Reading an antibody interface on a DUF2283 domain-containing protein, one replacement at a time

The target is a DUF2283 domain-containing protein from the Terrabacteria group: MESTSANGDHQHEHVFQEVYLSNAVAISEETTHGTVTLELFERGLVMHMEKEEGLELARAFTALARYLED

The binder is an antibody Fv, a heavy and a light variable domain, and its starting sequence is: VH: EVQLVESGGGLVQPKGSLKLSCAASGFTFSNYSMNWVRQAPGKGLEWVARIMSKNFKYATYYADSVKDRFTISRDDSQSMLYLQMNNLKTEDTAMYYCVRFVKIVDGGYYAKYFDYWGQGTLVTVSA VL: DIQMTQSTSSLSASLGDRVTISCRASQDVNNYLNWYQQKPDGTVKVLIYYADNLQSGVPSRFSGSGSGTDYSLTISNLEQEDIATYFCQQLLYRPPTFGGGTKLEIK

The predicted pose of the binder on its target:
């Protein structure tokens, strides 16, 4: 998915790549700048993440999954 | 210039079928999610369906009112968007717009909207 | 589904007037709120995205404001070409949903 910046004459395209996609959750990366975005469609949440934030959340949700499956 | 040109509208009887087309030009079509939005006579706008770009494996989403009756598809080599409409009902009577979906990211700034709309093609479902 | 309400369905104003069109969401849409203009011939274009960002090529007399559940589109110094129906839209939740529209006429 591509977008056009509204910031004057120097337009750059925003191209996004899927990291994860379901009916409830999207994680995507804007490919030029590496910005990662999490969306939770049923909760109305949009969150931008730096790499280390994303890795920390992955560790946290892995722990949660182990807990819930126990 | 981004252009979106719909075609294929017309008069059809209930339970009939119709296929709408949208010819796109002036942008790299394969990079964009595309949508259909409709407007019944004298009414407001209703989102109908979305097909995402190749980077999202062409994932599709539908409004509940059309699910299992309508199929959105695309042909990136020809820059075409389609809407196959089956088992049509009188409440499907509307102007159907081809619409480009965009996302913008700039620093902490994020936005989503429909930036270009076609002229529309009219579908009338009448006995 | 998120209900978008434009309480004024029809509005008349004079050239040069300042006009404000309201939009209320049934729950917080966190500024993922867009405004579209539909001309009488049916053509549609985006005016404002993410509550208050002006689309390139749209005159600066258009502005957006609001947050949470309450949003507004303001047109200052009304011109003849502003005869249109104006729709708000949220795009935070699926499905995307539109307000019922506000038809603007100029005396």
């Amino acid at each position: 998915m591509e977008s056009t910046s509204a910031n004057g004459d120097h337009q750059h395209e925003h191209v996004f790549q899927e990291v994860y996609l379901s009916n409830a959750v999207a994680i995507s990366e804007e490919t030029t700048h590496g910005t990662v975005t999490l969306e939770l469609f049923e909760r109305g949440l949009v969150m931008h993440m730096e790499k280390e934030e994303g890795l920390e959340l992955a560790r946290a949700f892995t722990a949660l999954a182990r807990y819930l499956e126990d | 210039e981004v252009q979106l040109v719909e075609s294929g509208g017309g008069l059809v009887q209930p339970k009939g079928s119709l296929k709408l087309s949208c010819a796109a030009s002036g942008f790299t079509f394969s990079n964009y999610s595309m949508n259909w939005v409709r407007q019944a006579p004298g009414k407001g706008l209703e989102w109908v369906a979305r097909i995402m770009s190749k980077n999202f494996k062409y994932a599709t989403y539908y409004a509940d009112s059309v699910k299992d009756r309508f199929t959105i598809s695309r042909d990136d080599s020809q820059s075409m968007l389609y809407l196959q409409m089956n088992n049509l009902k009188t409440e499907d009577t509307a102007m159907y717009y081809c619409v480009r979906f965009v996302k913008i990211v700039d620093g902490g700034y994020y936005a989503k909207y429909f930036d270009y709309w076609g002229q529309g093609t009219l579908v009338t479902v009448s006995a | 589904d998120i209900q978008m309400t434009q309480s004024t369905s029809s509005l008349s104003a004079s050239l040069g007037d300042r006009v404000t069109i309201s939009c209320r969401a049934s729950q917080d849409v966190n500024n993922y709120l867009n405004w579209y203009q539909q001309k009488p011939d049916g053509t549609v274009k985006v005016l404002i995205y993410y509550a208050d960002n002006l689309q390139s090529g749209v005159p600066s007399r258009f502005s957006g404001s609001g947050s949470g559940t309450d949003y507004s589109l303001t047109i200052s110094n009304l011109e003849q070409e502003d005869i249109a129906t104006y729709f708000c839209q949220q795009l935070l939740y699926r499905p995307p949903t539109f307000g019922g529209g506000t038809k603007l006429e100029i005396k």

Binder residues carry the prefix H: (heavy chain) or L: (light chain), numbered sequentially along each chain rather than by an antibody scheme; target residues are always called target residues. Nothing here is measured: the structures are computed, and the effect of each replacement is inferred from how a structure prediction model rates the interface.

The site on the target runs along residues 11 to 18, then picks up strand and helix residues between 21 and 48. It mixes greasy surface (F16, F41, V46) with acids (E13, E18, E39, E42). In the starting model, H:F56 in CDR-H2 covers target F16, Q17, E18, L21 and S28, while H:K57 and H:K112 form salt bridges with target E18 and E39. The light chain reaches target F41 to G44 and V46 through L:Y32, L:L92, L:Y93 and L:R94. This design is the first incumbent. Each variant below is built on the incumbent of the moment and compared with it.

Q: H:K103 sits in CDR-H3 and lies against target F16. What does H:K103→E do?

A: The variant comes out ahead in the prediction and becomes the incumbent. E103 still touches target F16, but now has a like charge, target E39, close by. That proximity should be unfavorable, so the contacts do not explain the gain.

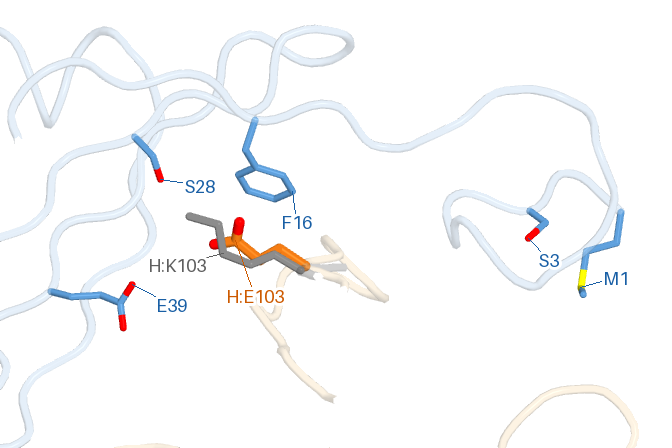
H:K103→E in CDR-H3, with the old side chain gray, the new one orange and target residues, including F16 and E39, blue. Dashes in these pictures mark polar contacts in a single prediction; only those that persist from model to model count as bonds in the text.

Q: Three replacements come together: H:Y110→V, H:D115→S and L:Y93→W. H:Y110 in CDR-H3 touches target F16, T37, V46 and H48. H:D115, also in CDR-H3, has no steady target contact. L:Y93 in CDR-L3 rests on target R43 and G44. Does the set help?

A: It is predicted to bind more tightly, and it takes over as the incumbent. V110 keeps only target T37 and H48, W93 holds the same two residues as before, and S115 still touches nothing. The pose shifts, and L:R94 gains a side-chain hydrogen bond to the backbone of target N23. Tryptophan's larger aromatic surface may help, but the three changes cannot be separated.

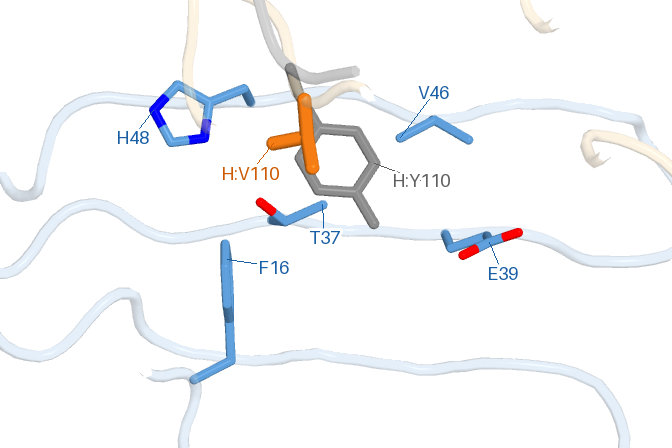
H:Y110→V in CDR-H3, near target F16, T37, E39, V46 and H48.

Q: L:S56 in CDR-L2 hydrogen-bonds through its side chain to the backbone of target G8. What follows from L:S56→T, which keeps the hydroxyl and adds a methyl group?

A: The variant comes out level with the incumbent, which stays. T56 has no steady contact and the pose shifts slightly out of register with the old one. Since the hydrogen bond disappears at no clear cost, it probably contributes little.

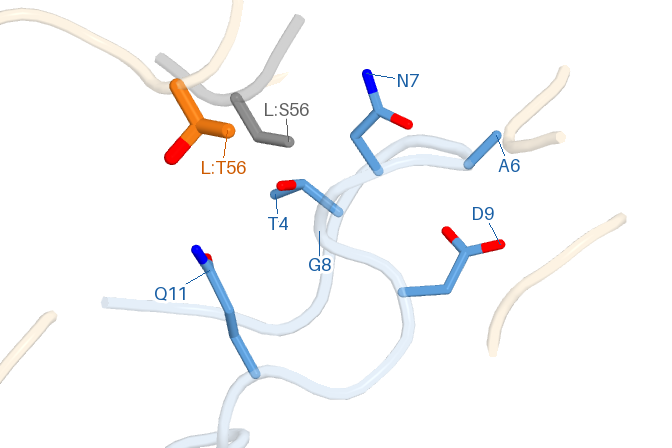
L:S56→T in CDR-L2, near target N7, G8 and D9.

Q: Now L:S56→T returns alongside H:Y109→Q and L:L91→N. H:Y109 in CDR-H3 only grazes target H48, L:S56 makes the bond to target G8, and L:L91 in CDR-L3 has no steady contact. Is the trio better?

A: It falls behind in the prediction, so the incumbent stays. T56 now rests on target S5, Q109 and N91 touch nothing steadily, and H:V110 loses target T37. Because L:S56→T alone is neutral, the cost more likely comes from the other two replacements or from the combination.

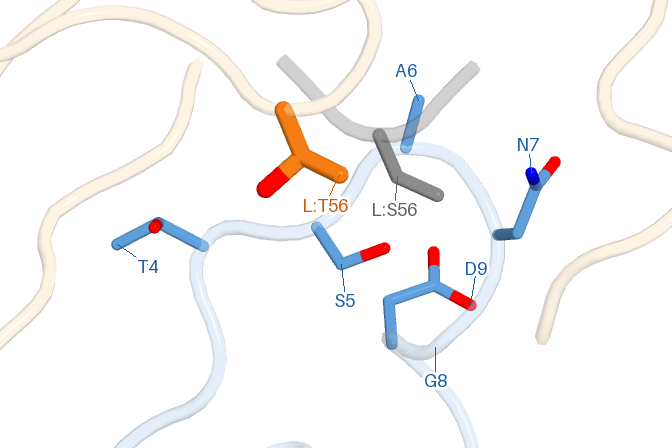
L:S56→T, here in the three-replacement variant, near target S5 and G8.

Q: Consider L:Y49→R, L:Q55→M and L:W93→N. L:Y49 is a framework residue without a steady contact, L:Q55 in CDR-L2 makes slight contact with target N7, and L:W93 covers target R43 and G44. What happens?

A: The variant comes out far behind, and the incumbent stays. The model does not settle on a trustworthy arrangement, so no new contacts can be read. Asparagine lacks tryptophan's broad aromatic surface, which may matter, though the other two changes share the blame.

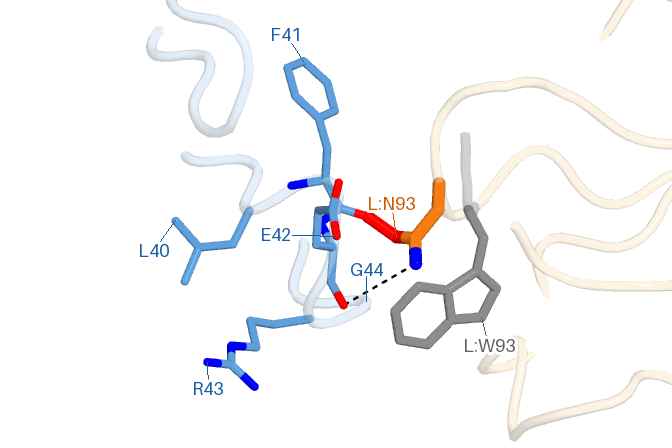
L:W93→N in CDR-L3, near target F41, E42, R43 and G44.

Q: Next are L:Y49→W, L:Q55→R and L:R94→E. The first two positions have the marginal roles just described. L:R94 in CDR-L3 packs against target F41 and hydrogen-bonds to the backbone of target N23. Can the site accept this set?

A: It is predicted to bind much more weakly, and the incumbent holds. Again the binding pose is too uncertain to yield contacts. Reversing the charge at L:94 is a plausible cause on a surface with several acids, but this variant does not isolate it.

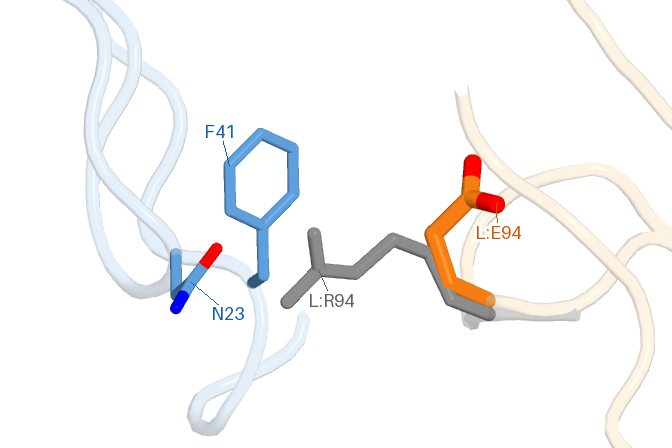
L:R94→E, laid onto the earlier design's pose, near target N23 and F41.

Q: H:Y109→Q now comes alone. The tyrosine only grazes target H48. How much can it matter?

A: A great deal: the variant comes out far behind, and the incumbent stays. Q109 has no steady contact and the pose shifts. Losing such a slight touch does not account for so large a drop, which even exceeds that of the trio containing the same replacement.

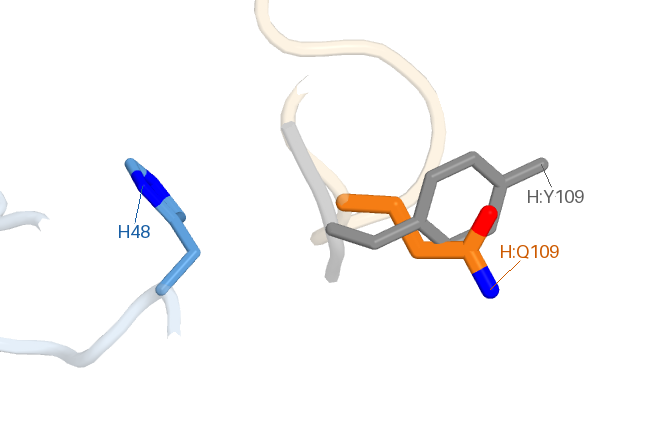
H:Y109→Q in CDR-H3, near target H48.

Q: What of H:F56→K, H:G108→S and L:R94→Y together? H:F56 covers target F16, Q17, E18 and S28, H:G108 in CDR-H3 barely meets target H48, and L:R94 has its contacts with target N23 and F41.

A: Much weaker binding is predicted, and the incumbent is unchanged. No reliable new contacts emerge. Lysine could find an acid nearby, but it cannot replace phenylalanine's aromatic surface against target F16; that is one likely reason among three changes.

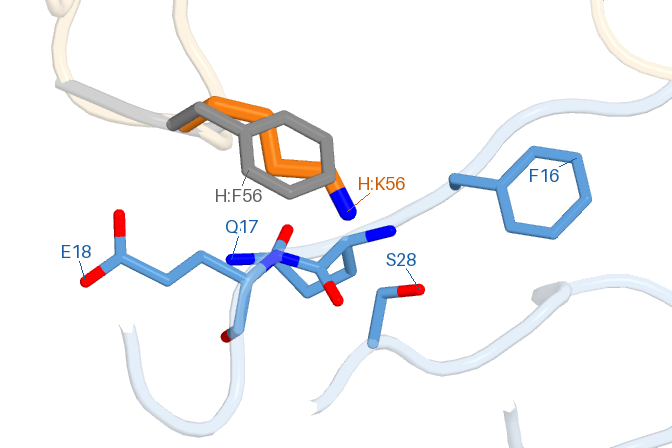
H:F56→K in CDR-H2, laid onto the earlier design's pose, near target F16, Q17, E18 and S28.

Q: H:N55→G, H:I104→R and L:Y32→R come next. H:N55 in CDR-H2 hydrogen-bonds through its side chain to the backbone of target F16, packs on target Q17, and uses its own backbone to bond with target Q17 and E18. H:I104 in CDR-H3 is at the edge of target Q11 and H14, and L:Y32 in CDR-L1 packs on target V46. Does the variant hold up?

A: It lands far behind in the prediction, leaving the incumbent in place, with no dependable pose. Glycine has no side chain to make the bond to target F16, a likely loss, but the two arginines may be equally costly.

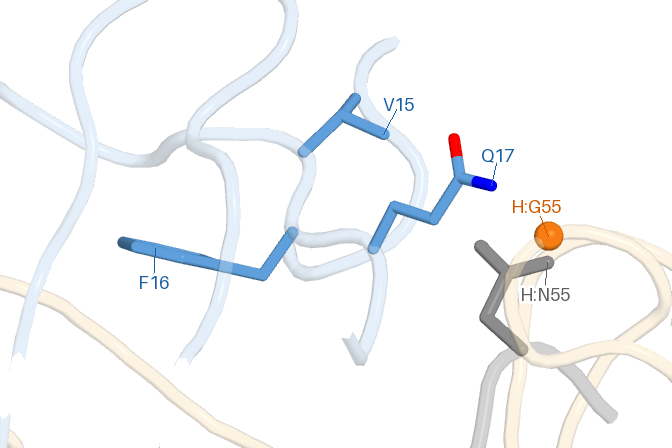
H:N55→G in CDR-H2, near target V15, F16 and Q17.

Q: H:D106 in CDR-H3 has no steady target contact. Is H:D106→N, which removes its negative charge, harmless?

A: No: the variant is predicted to bind far more weakly, and the incumbent stays. The pose itself becomes doubtful. With no contact to lose, the interface offers no explanation; an effect within the loop is possible but not shown.

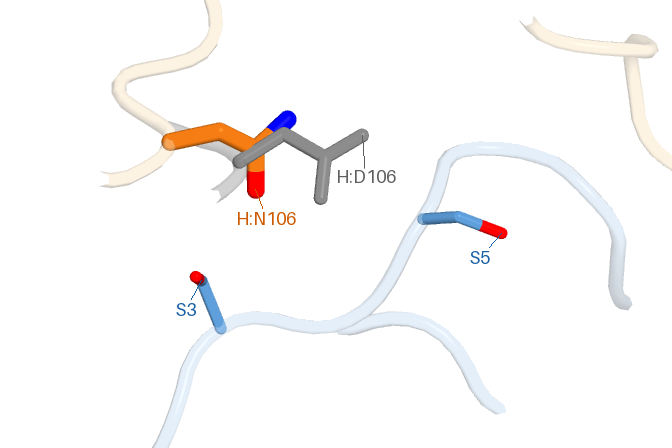
H:D106→N in CDR-H3, laid onto the earlier design's pose, with target S3 and S5 nearest.

Q: H:D106→N and H:Y109→Q now appear together with H:R100→K. H:R100 and H:D106 in CDR-H3 have no steady contact, and H:Y109 only grazes target H48. What does the combination do?

A: It comes out ahead and becomes the incumbent. K100 forms a salt bridge with target E13, Q109 hydrogen-bonds through its side chain to the backbone of target V46, and N106 still touches nothing. The loop also gains backbone-to-backbone hydrogen bonds from H:E103 to target H14 and from H:G108 to target H48. Opposite charges at K100 and target E13 plausibly help, but H:R100→K is not tested alone. Two replacements that fail singly are accepted here in company.

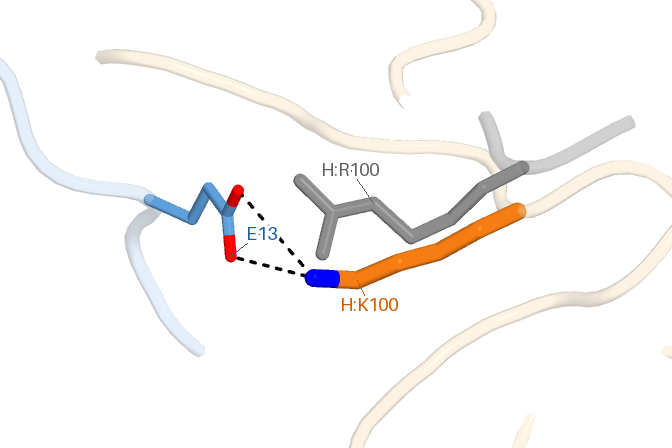
H:R100→K in CDR-H3, near target E13.

Q: L:R94→E returns, this time alone. The arginine still packs on target F41 and bonds to the backbone of target N23. Is it the key to the earlier result?

A: By itself it puts the variant far behind, so the incumbent stays. The pose is again unreliable. This shows that the replacement alone is enough to cause a large predicted loss, probably because it swaps a positive charge for a negative one near an acidic surface.

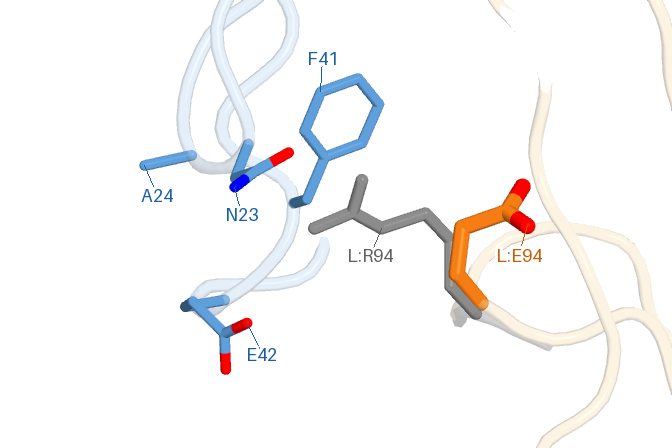
L:R94→E in CDR-L3, laid onto the earlier design's pose, near target N23, F41 and E42.

Q: In the current incumbent, framework residue L:Y49 does reach the target, packing on Q11 and hydrogen-bonding to it. What does L:Y49→L change?

A: The variant is predicted to bind more weakly, and the incumbent remains. L49 has no steady contact, and H:V110 loses target V46. Leucine's side chain cannot hydrogen-bond, which fits the loss of the polar link to target Q11.

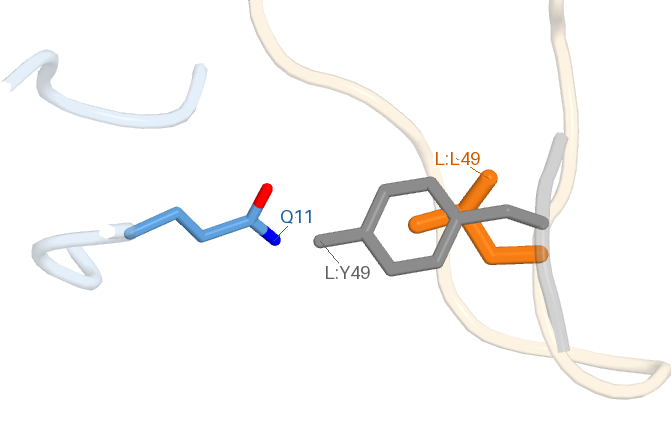
L:Y49→L in the light-chain framework, near target Q11.

Q: Consider H:K100→R, H:V110→Y and L:W93→Y. H:K100 has its salt bridge with target E13, H:V110 packs on target F16, V46 and H48, and L:W93 covers target R43 and G44. Are these conservative swaps interchangeable?

A: Not in this set, which comes out behind; the incumbent stays. Y110 adds target T37 and Y93 keeps both its partners, yet R100 has no steady contact. The pose shifts, and the backbone bond from H:E103 to target H14 goes. Arginine carries the same charge as lysine, so charge alone does not explain the lost salt bridge.

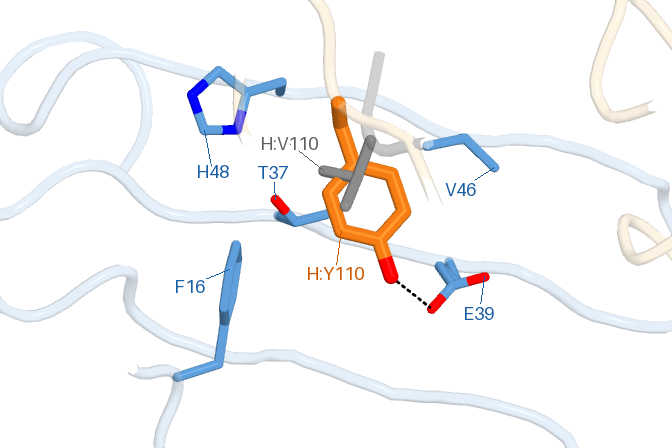
H:V110→Y in CDR-H3, near target F16, T37, V46 and H48.

Q: H:Y113 in CDR-H3 has no steady target contact. What does H:Y113→F, the loss of one hydroxyl, achieve?

A: The variant is predicted to bind more tightly and becomes the incumbent. F113 does not touch the target either, so the contacts leave the gain unexplained.

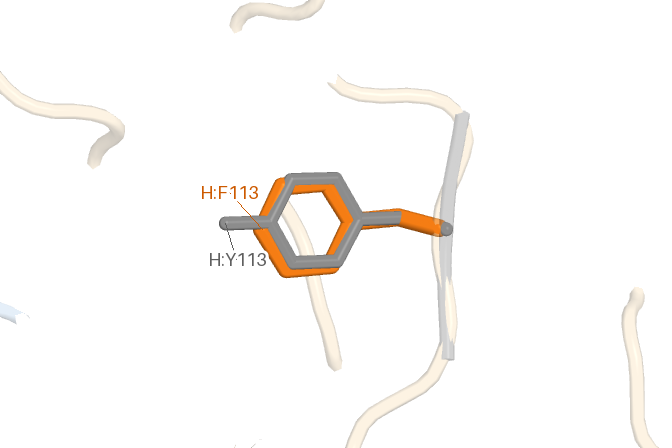
H:Y113→F in CDR-H3, with no target residue close enough to be drawn.

That incumbent is the best design overall, and it comes out far ahead of the start in the prediction: VH: EVQLVESGGGLVQPKGSLKLSCAASGFTFSNYSMNWVRQAPGKGLEWVARIMSKNFKYATYYADSVKDRFTISRDDSQSMLYLQMNNLKTEDTAMYYCVKFVEIVNGGQVAKFFSYWGQGTLVTVSA VL: DIQMTQSTSSLSASLGDRVTISCRASQDVNNYLNWYQQKPDGTVKVLIYYADNLQSGVPSRFSGSGSGTDYSLTISNLEQEDIATYFCQQLLWRPPTFGGGTKLEIK

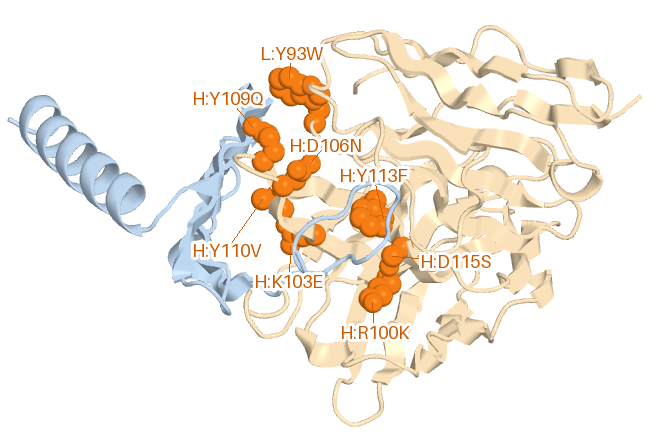
The whole final complex, with the target pale blue, the binder pale orange and the side chains that differ from the start shown as orange spheres.

What does this target want from a binder? The predictions favor a positive, long side chain at L:94, where arginine meets target N23 and F41; glutamate there is costly even alone. They favor tyrosine over leucine at L:49, and glutamate over lysine at H:103, though the latter lacks a clear reason.

Other preferences are less certain because replacements came together. An aromatic residue at H:56 suits target F16, and asparagine at H:55 suits the neighboring backbone. Tryptophan at L:93 and valine at H:110 belong to the better sets. Lysine at H:100 can pair with target E13, while H:K57 and H:K112 keep salt bridges with target E18 and E39, although neither of these two is varied. L:56 tolerates serine or threonine.

The predictions advise against an acid at L:94, and against assuming that residues without contacts are free to change: H:106 and H:113 both matter without touching the target. They also advise testing CDR-H3 replacements in combination, since H:D106→N and H:Y109→Q fail alone yet sit in the best design.